Nanobody design against a DUF1653 domain-containing protein from Bacteria

The target is a DUF1653 domain-containing protein from Bacteria; the sequence modelled may be one domain of it.

Target sequence: MAYMHKNSKGESYYLHGRMVTLRGGLKLKIFYFARKPKGKDEIEAIPDGYKVVENKRTGLPMLKKAK

The binder is a nanobody (VHH) of 126 residues, numbered sequentially along the chain rather than by an antibody scheme.

Starting nanobody sequence: QVQLVESGGGLVQAGGSLRLSCAASGRTFSVNLMGWFRQAQGKEREFVATISFNLDKIYYTNSVKGRFTISRDDATNTVYLQMNSLKPEDTAIYYCAALRFLVNTDSGGLRIIEYWGQGTQVTVSS

Modelled complex:
């Protein structure tokens, strides 16, 4: 079950992660929040060392390194 | 629109050091990742070092680990590449890149927008 974040506007977002390969051979995991759980790529908890922040204008959540 | 300006390239003897700088301007608030790629003559462009801004995650290609260090200055939107213990095989055009990841929150679709600098030549003589 995907981790759910309810933003300041009362909207629910669900955490996902996807491995991508970029040009030049760079492989990395991209984290994103979607309005519904997608079944695949769902992440059940915020990874250790990260927190959720919101875009002030849109309320869109994203992960940021906790400190 | 994001504009990237590289500096710091040049000619250096093997074992030497160089520091590359890449200043980003424009709509930089939407950039997810910045870093360095390089292309040697006759070869494909390869990733060298990147830094993810919100995640503070740093990636290096294996051949530069322990010799190159990527860092950033948040106040100036500038990314640096400190290159130590340079070898002739590090000779290449070094490109600064900035990537913006666009996610459609309804579909989960991902689009990647790439911005590139013009490149700076690094030549390491034996």
């Amino acid at each position: 079950m995907a981790y759910m974040h309810k933003n300041s506007k009362g909207e629910s977002y669900y955490l996902h992660g996807r491995m991508v390969t970029l040009r030049g051979g760079l492989k990395l995991k991209i984290f994103y929040f979607a309005r519904k759980p997608k079944g695949k790529d769902e992440i059940e908890a915020i990874p250790d060392g990260y927190k959720v922040v919101e875009n002030k204008r849109t309320g869109l959540p994203m992960l940021k390194k906790a400190k | 629109q994001v504009q990237l300006v590289e500096s710091g390239g040049g000619l250096v003897q093997a074992g030497g050091s160089l520091r590359l700088s890449c200043a980003a301007s424009g709509r930089t608030f939407s950039v997810n990742l910045m870093g360095w790629f390089r292309q040697a003559q006759g070869k494909e462009r390869e990733f060298v070092a990147t830094i993810s801004f919100n995640l503070d995650k740093i990636y290096y290609t294996n051949s530069v680990k322990g010799r190159f260090t990527i860092s950033r200055d948040d106040a100036t939107n500038t990314v640096y590449l400190q290159m130590n213990s340079l070898k002739p095989e590090d000779t290449a055009i070094y490109y600064c890149a900035a990537l913006r990841f666009l996610v459609n929150t309804d579909s989960g679709g991902l689009r990647i927008i790439e911005y590139w600098g013009q490149g700076t030549q690094v030549t390491v003589s034996s």

No structure or outcome here was measured: the poses are computed, and every change in binding is read from how a structure prediction model judged that variant's interface.

The site is a strand-rich surface of the target. Leu22, Leu26, Leu28, Ile30, Phe31, Tyr32, Tyr50 and Leu63 offer greasy and aromatic contacts, while Arg18, Arg23, Lys29, Arg35, Lys36, Lys38, Lys64 and Lys65 make the surroundings strongly basic. In the starting pose, CDR2 of the nanobody put Leu55 against Phe31, Tyr50 and Leu63, and Asp56 against Lys65. CDR3 ran along the strands, with Leu99 and Ile112 on Leu22, and Phe101 and Leu110 on Ile30. Glu114 formed a salt bridge with Arg23, and framework residues Phe37, Phe47 and Trp116 covered the area around Arg23, Gly24 and Leu26. Each design below is compared with the reference, the best design up to that point.

1. The first design carried Phe101Lys in CDR3. In the reference, here the starting nanobody, Phe101 lay against the target's Ile30. The mutation was predicted to be deleterious, so the reference stayed unchanged. Lys101 had no lasting contact with the target, and the binder settled in a different pose. A likely reason is that a charged side chain is a poor substitute for an aromatic one beside isoleucine, on a surface already rich in positive charge.

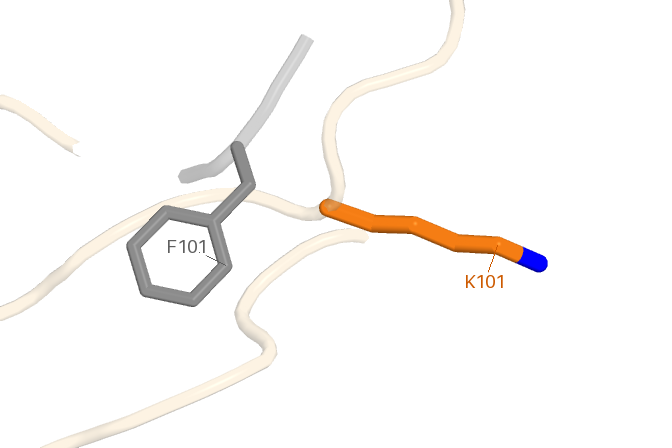
Close-up of Phe101Lys, old side chain gray, new one orange and target blue, with the old binder laid onto the new pose; no target residue is close enough to be drawn. The close-ups each come from a single predicted structure, whose polar contacts are dashed; the text counts only contacts that most of the models share.

2. Two mutations came together: Leu55Pro in CDR2 and Gly108Asn in CDR3. Leu55 had filled a patch made by the target's Phe31, Tyr50 and Leu63, and the backbone of Gly108 had hydrogen-bonded to Arg18. This design underperformed the reference in silico and was not kept. Neither new residue held a contact with the target, and the pose was different. Proline is smaller than leucine and stiffens the backbone, which may have contributed, but the two effects cannot be separated.

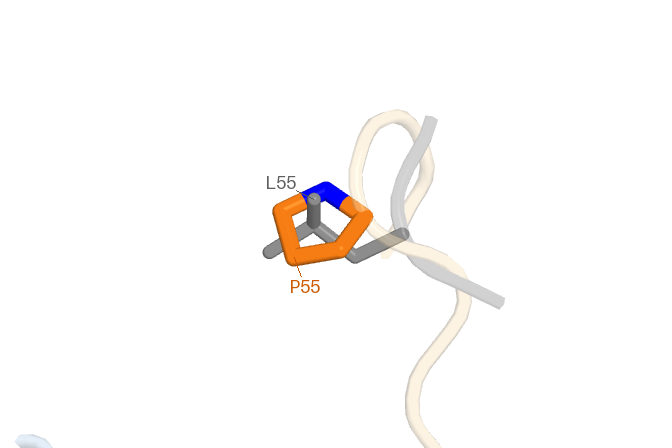
Close-up of Leu55Pro, with the old binder laid onto the new pose; no target residue is close enough to be drawn.

3. Position 101 changed again, this time by Phe101Asn alone. The residue replaced was the same phenylalanine on the target's Ile30. Predicted affinity was far lower, and the reference stood. The model could not place the variant with confidence, so no contacts can be read for Asn101. The small, polar asparagine probably offers little to a greasy neighbour such as isoleucine.

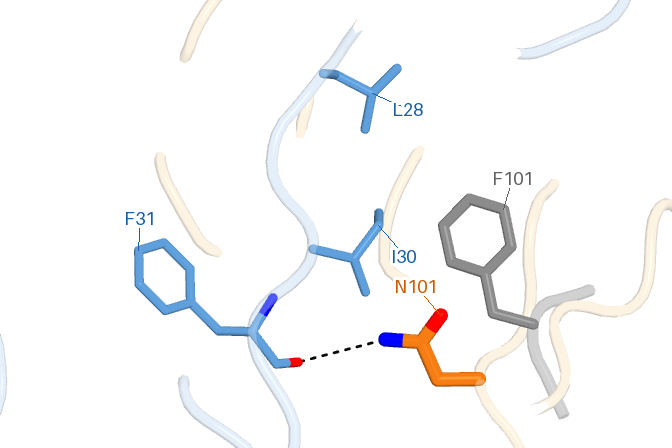
Close-up of Phe101Asn, with Leu28, Ile30 and Phe31 of the target.

4. Asp106Pro altered the CDR3 residue whose backbone had hydrogen-bonded to the target's Lys38. The design was predicted to bind less strongly than the reference, which was retained. Pro106 made no stable contact and the pose shifted. Thr105 lost its contacts with Tyr13 and Arg35, and Gly108 lost its hydrogen bond to Arg18. Val103 now met Leu60 and Asn104 met Ala34, while the binder's Arg45 came near Arg23, a pairing of like charges. Proline's rigid backbone may have disturbed this stretch of the loop.

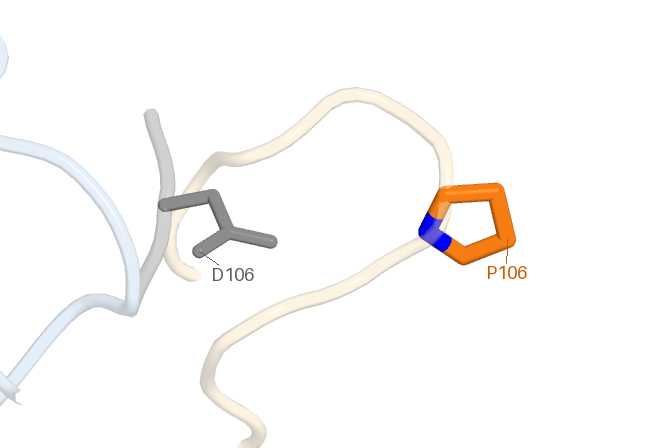
Close-up of Asp106Pro, with the old binder laid onto the new pose; no target residue is close enough to be drawn.

5. In CDR2, Ser52Gln replaced a serine that had no lasting contact with the target. The mutation was predicted to be beneficial, and Gln52 was carried forward into a new reference. Its side chain hydrogen-bonded to the backbone of the target's Lys29. The longer amide side chain can probably reach a polar partner that the short serine could not.

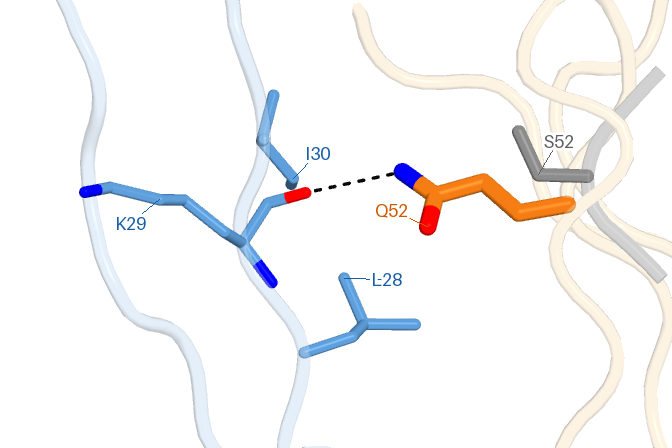
Close-up of Ser52Gln, with Leu28, Lys29 and Ile30 of the target.

6. Leu55Phe tested the CDR2 patch on its own. Leu55 still sat against the target's Phe31, Tyr50 and Leu63 in the reference. In silico, the design underperformed, and Leu55 was kept. Phe55 touched the same three residues, so the contacts do not explain the drop; the larger, flat ring may simply fit less well than leucine.

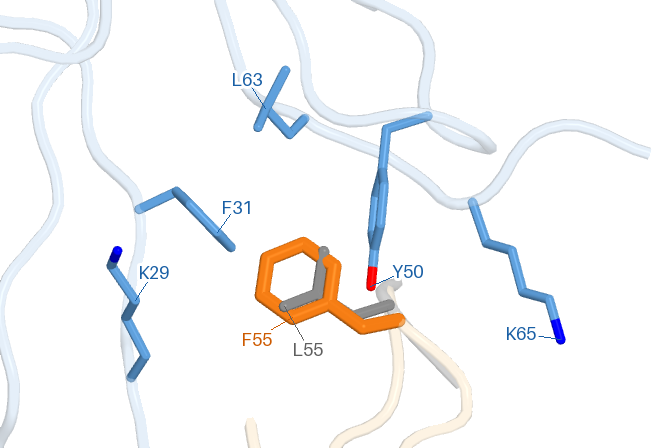
Close-up of Leu55Phe, with Lys29, Phe31, Tyr50, Leu63 and Lys65 of the target.

7. Leu55Tyr was combined with Ser107Arg in CDR3. Leu55 occupied the same patch as before, and Ser107 made only slight contact with the target's Lys38. The pair was predicted to weaken binding severely, leaving the reference as it was. Tyr55 kept all three neighbours and its side chain added a hydrogen bond to the backbone of Phe31. Arg107 still only grazed Lys38, and the backbone hydrogen bond to Lys38 moved from Asp106 to Gly108. Like charge between Arg107 and Lys38 may have hurt, though neither mutation can be blamed alone.

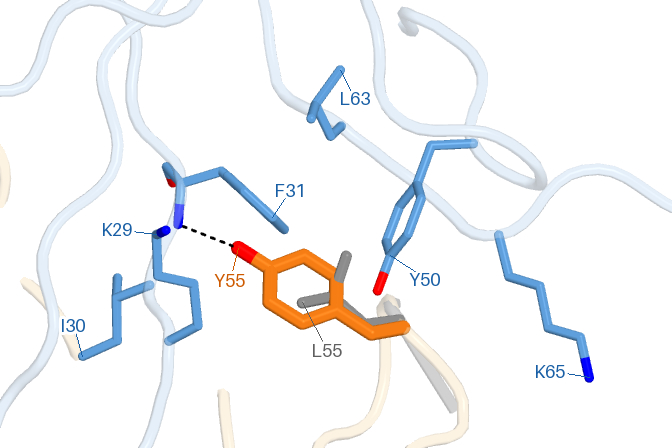
Close-up of Leu55Tyr, with Lys29, Ile30, Phe31, Tyr50, Leu63 and Lys65 of the target.

8. Phe53Ile in CDR2 was paired with Gly108His in CDR3. Phe53 had no lasting contact with the target, and Gly108 lightly touched Arg18, Tyr32 and Lys38. The design outperformed the reference in silico, and both mutations were carried forward. Ile53 still made no lasting contact. His108, by contrast, lay against His16, Tyr32, Ala34 and Lys38, with side-chain hydrogen bonds to Tyr32 and to the backbone of Lys36, and a backbone hydrogen bond to Arg18. Asp106 lost its bond to Lys38. The polar, aromatic histidine is the likelier source of the gain, but it was not tested alone.

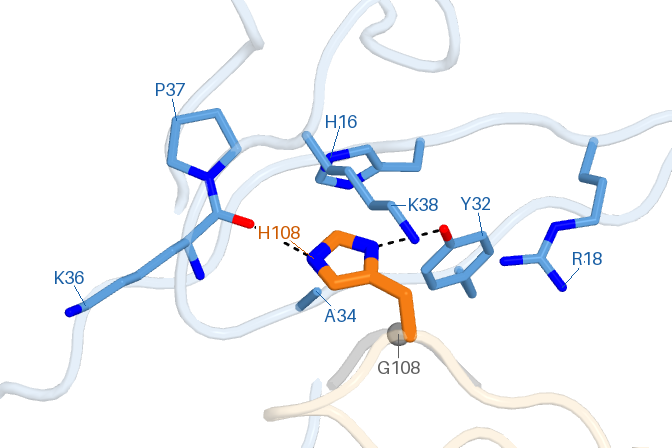
Close-up of Gly108His, with His16, Arg18, Tyr32, Ala34, Lys36, Pro37 and Lys38 of the target.

9. Leu55Asn came with Ser107Arg. In the new reference Leu55 covered the target's Phe31, Tyr50 and Leu63 and also made a backbone hydrogen bond to Tyr50; Ser107 had no steady partner. Predicted affinity was much lower, and neither mutation was kept. Both new residues lacked stable contacts and the pose shifted. Gln52 lost its hydrogen bond to Lys29, Phe47 its contact with Gly24, and Asn54 its contact with Lys64. Polar asparagine probably suits this greasy patch poorly, although Arg107 may share the blame.

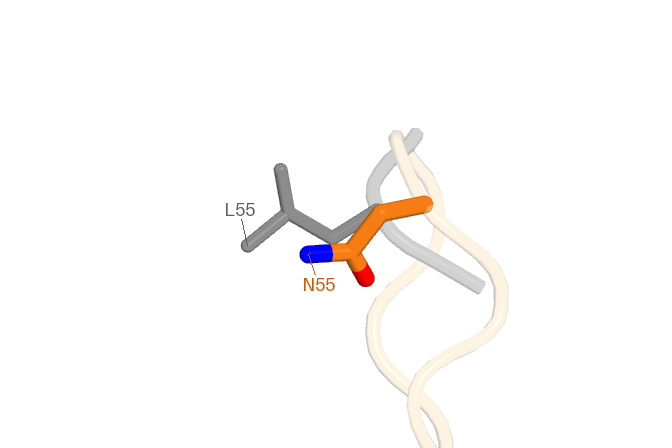
Close-up of Leu55Asn, with the old binder laid onto the new pose; no target residue is close enough to be drawn.

10. Two residues late in CDR3 changed: Ile112Met and Glu114Asp. Ile112 had rested on the target's Leu22, while Glu114 lay against Arg23 and formed a salt bridge with it. Together they were predicted to be deleterious, and the reference remained. Met112 only skimmed Thr21 and Leu22. Asp114 preserved the salt bridge but not the wider contact, perhaps because its side chain is shorter. Leu33 gained a contact with Leu22, and the two mutations were not separated.

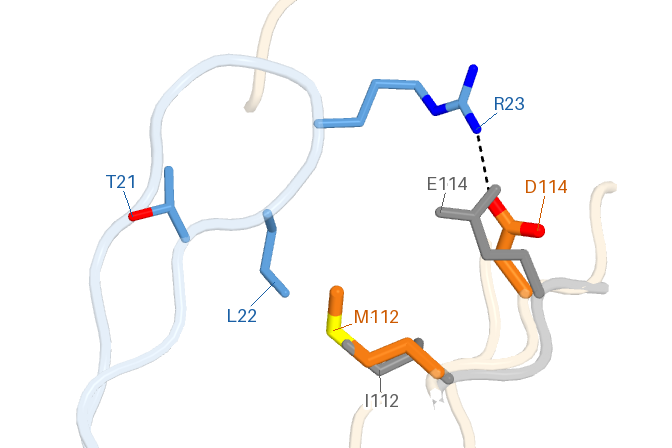
Close-up of Glu114Asp and Ile112Met, with Thr21, Leu22 and Arg23 of the target.

11. Thr105Pro replaced a CDR3 residue that touched the target's Tyr13 and shared a backbone hydrogen bond with Arg35. The mutation was predicted to be neutral, so Thr105 stayed in the reference. Pro105 kept the bond with Arg35 and exchanged Tyr13 for Leu60. Elsewhere, Ile112 lost its contact with Leu22 and Glu114 its packing against Arg23. Keeping the backbone link may have helped to offset those losses.

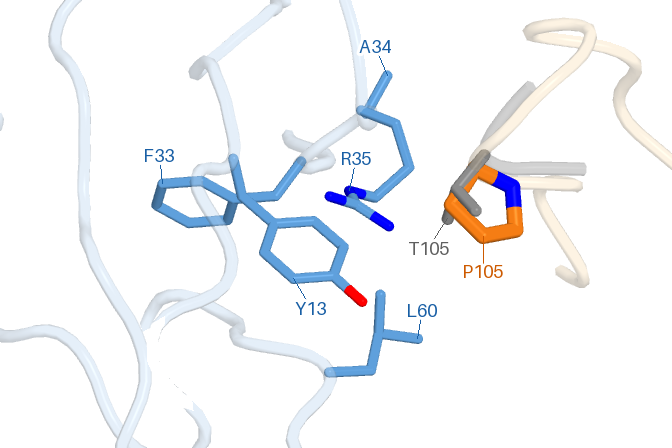
Close-up of Thr105Pro, with Tyr13, Phe33, Ala34, Arg35 and Leu60 of the target.

12. Tyr59Phe in CDR2 joined Thr105Val in CDR3. Tyr59 had covered the target's Leu26 and Leu28, and Thr105 had its contacts with Tyr13 and Arg35. In silico this design performed on a par with the reference, which was left alone. Phe59 covered the same two leucines, and Val105 held Tyr13 and the backbone bond with Arg35 while also lying against Arg35. Glu114 lost its packing against Arg23. Both replacements are similar in size to the originals, which may be why so little changed.

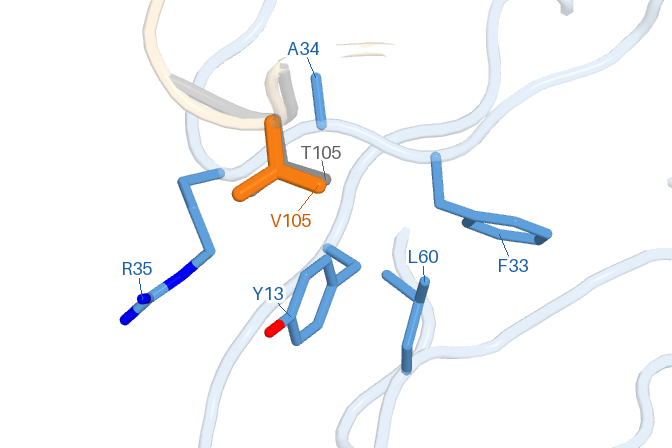
Close-up of Thr105Val, with Tyr13, Phe33, Ala34, Arg35 and Leu60 of the target.

13. Leu33Asp in CDR1 was combined with Leu55Tyr in CDR2. Leu33 had brushed against the target's Leu22, Leu26 and Leu28, and Leu55 held its patch along with the backbone bond to Tyr50. The design was predicted to be strongly deleterious and was dropped. Its pose was too uncertain for contacts to be read. A charged aspartate facing leucines is a plausible problem, but Tyr55 was present too.

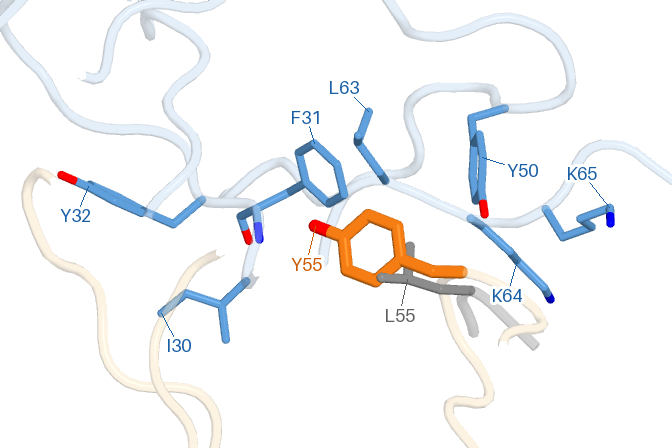
Close-up of Leu55Tyr, with the variant laid onto the earlier design's pose and Ile30, Phe31, Tyr32, Tyr50, Leu63, Lys64 and Lys65 of the target.

14. Leu33Trp was joined by His108Glu. Leu33 made light contact with the same three target leucines, and His108 held its network around His16, Arg18, Tyr32, Ala34, Lys36 and Lys38. The pair underperformed the reference by a wide margin in silico, and His108 and Leu33 stayed. Trp33 pressed on all three leucines, but Glu108 only grazed Lys38. Phe47 lost its backbone bonding with Gly24, and Tyr59 its contact with Leu26. Loss of the aromatic histidine's many contacts probably mattered, with bulky Trp33 a possible second cause.

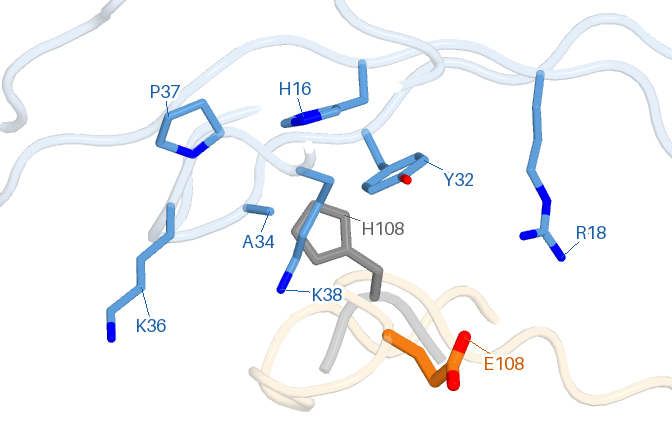
Close-up of His108Glu, with His16, Arg18, Tyr32, Ala34, Lys36, Pro37 and Lys38 of the target.

15. Asp56Glu in CDR2 accompanied Leu99Phe in CDR3. Asp56 had lain against the target's Lys65, and Leu99 had touched Leu22 only lightly. The combination was predicted to strengthen binding, and both mutations entered the reference. Glu56 stayed on Lys65, while Phe99 now pressed firmly on Leu22. Leu33 gained Leu28 and Phe37 gained Arg23. The larger aromatic surface of Phe99 may have helped, but credit cannot be divided.

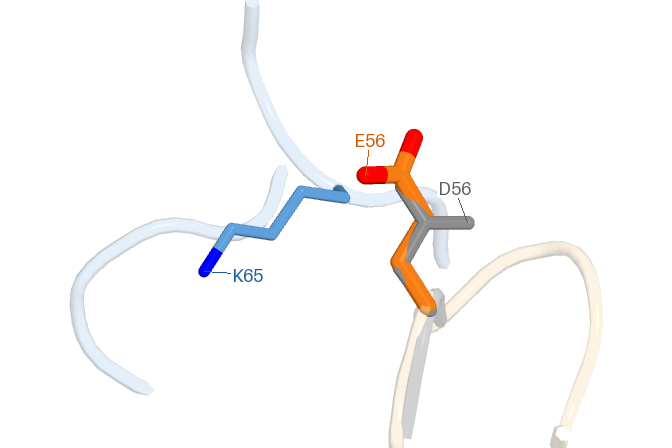
Close-up of Asp56Glu, with Lys65 of the target.

16. Phe99Leu and Phe101Met were made together. Phe99 covered the target's Leu22, and Phe101 now spanned Leu22, Leu28 and Ile30. Predicted affinity was lower, so both phenylalanines were retained. Leu99 and Met101 made only light contact with those same residues, and Leu33 lost Leu28. Phe47 exchanged Gly24 for Gly25. Giving up two aromatic rings probably thinned the greasy contact.

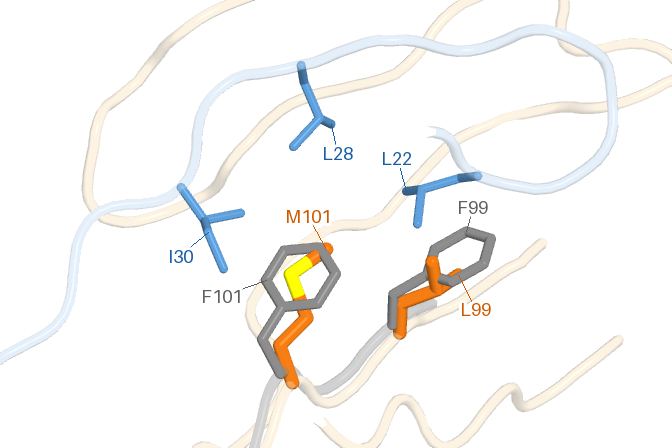
Close-up of Phe101Met and Phe99Leu, with Leu22, Leu28 and Ile30 of the target.

17. Glu56Asp was paired with Phe101His. Glu56 had contacted the target's Lys65, and Phe101 still spanned Leu22, Leu28 and Ile30. The design was predicted to bind far more weakly, and the reference was unchanged. Neither new residue held a contact, and the pose was different. Asp56 had sat in earlier references without trouble, so the more polar His101 is the likelier cause, though this was not isolated.

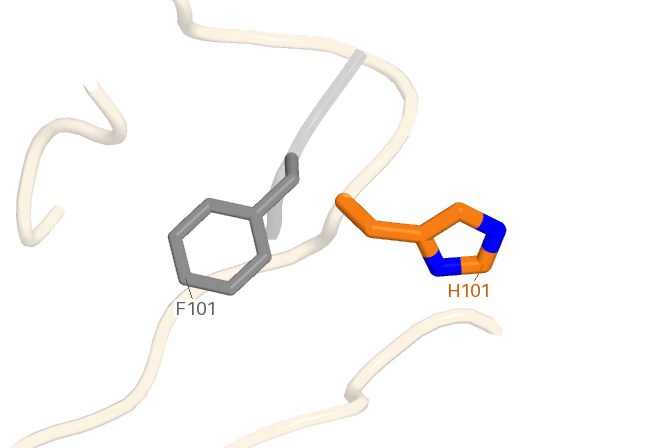
Close-up of Phe101His, with the old binder laid onto the new pose; no target residue is close enough to be drawn.

The best design overall was therefore the one from paragraph 15, with Ser52Gln, Phe53Ile, Asp56Glu, Leu99Phe and Gly108His. It was predicted to bind far more strongly than the starting nanobody, with a confidently modelled interface.

Final nanobody sequence: QVQLVESGGGLVQAGGSLRLSCAASGRTFSVNLMGWFRQAQGKEREFVATIQINLEKIYYTNSVKGRFTISRDDATNTVYLQMNSLKPEDTAIYYCAAFRFLVNTDSHGLRIIEYWGQGTQVTVSS

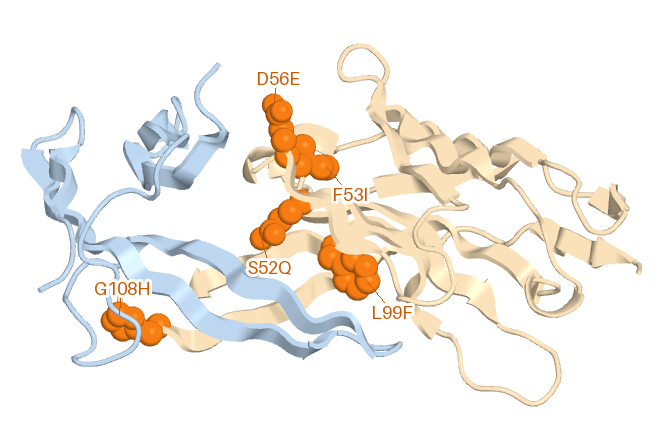
The whole final complex, target pale blue and binder pale orange, with the side chains that differ from the start as orange spheres.

What this target wants from a binder, as far as the predictions go, is a greasy core with well-placed polar contacts around it. Position 101 needs a phenylalanine over the target's Leu22, Leu28 and Ile30: lysine and asparagine were each predicted to be harmful alone, and methionine and histidine fared badly in pairs. Position 55 favors leucine against Phe31, Tyr50 and Leu63. Phenylalanine alone was predicted to be worse there, and proline, tyrosine and asparagine all appeared in losing pairs. Phenylalanine at 99 looks helpful over Leu22, though it was only tested with other changes.

Among polar positions, glutamine at 52 has the clearest support, through its bond to the backbone of Lys29. Histidine at 108 is favored for its reach across Tyr32, Lys36 and their neighbours, with the caveat that it arrived alongside Phe53Ile. Acidic residues suit the basic rim, with Glu56 near Lys65 and Glu114 paired with Arg23, but whether glutamate beats aspartate at either position was not isolated. Position 105 appears tolerant as long as its backbone bond with Arg35 survives.

The predictions advise against polar or charged replacements at 101 and against proline at 106. Arginine at 107, near Lys38, and aspartate or tryptophan at 33 are also best treated with caution, since each appeared only in designs that fared much worse and always beside another mutation.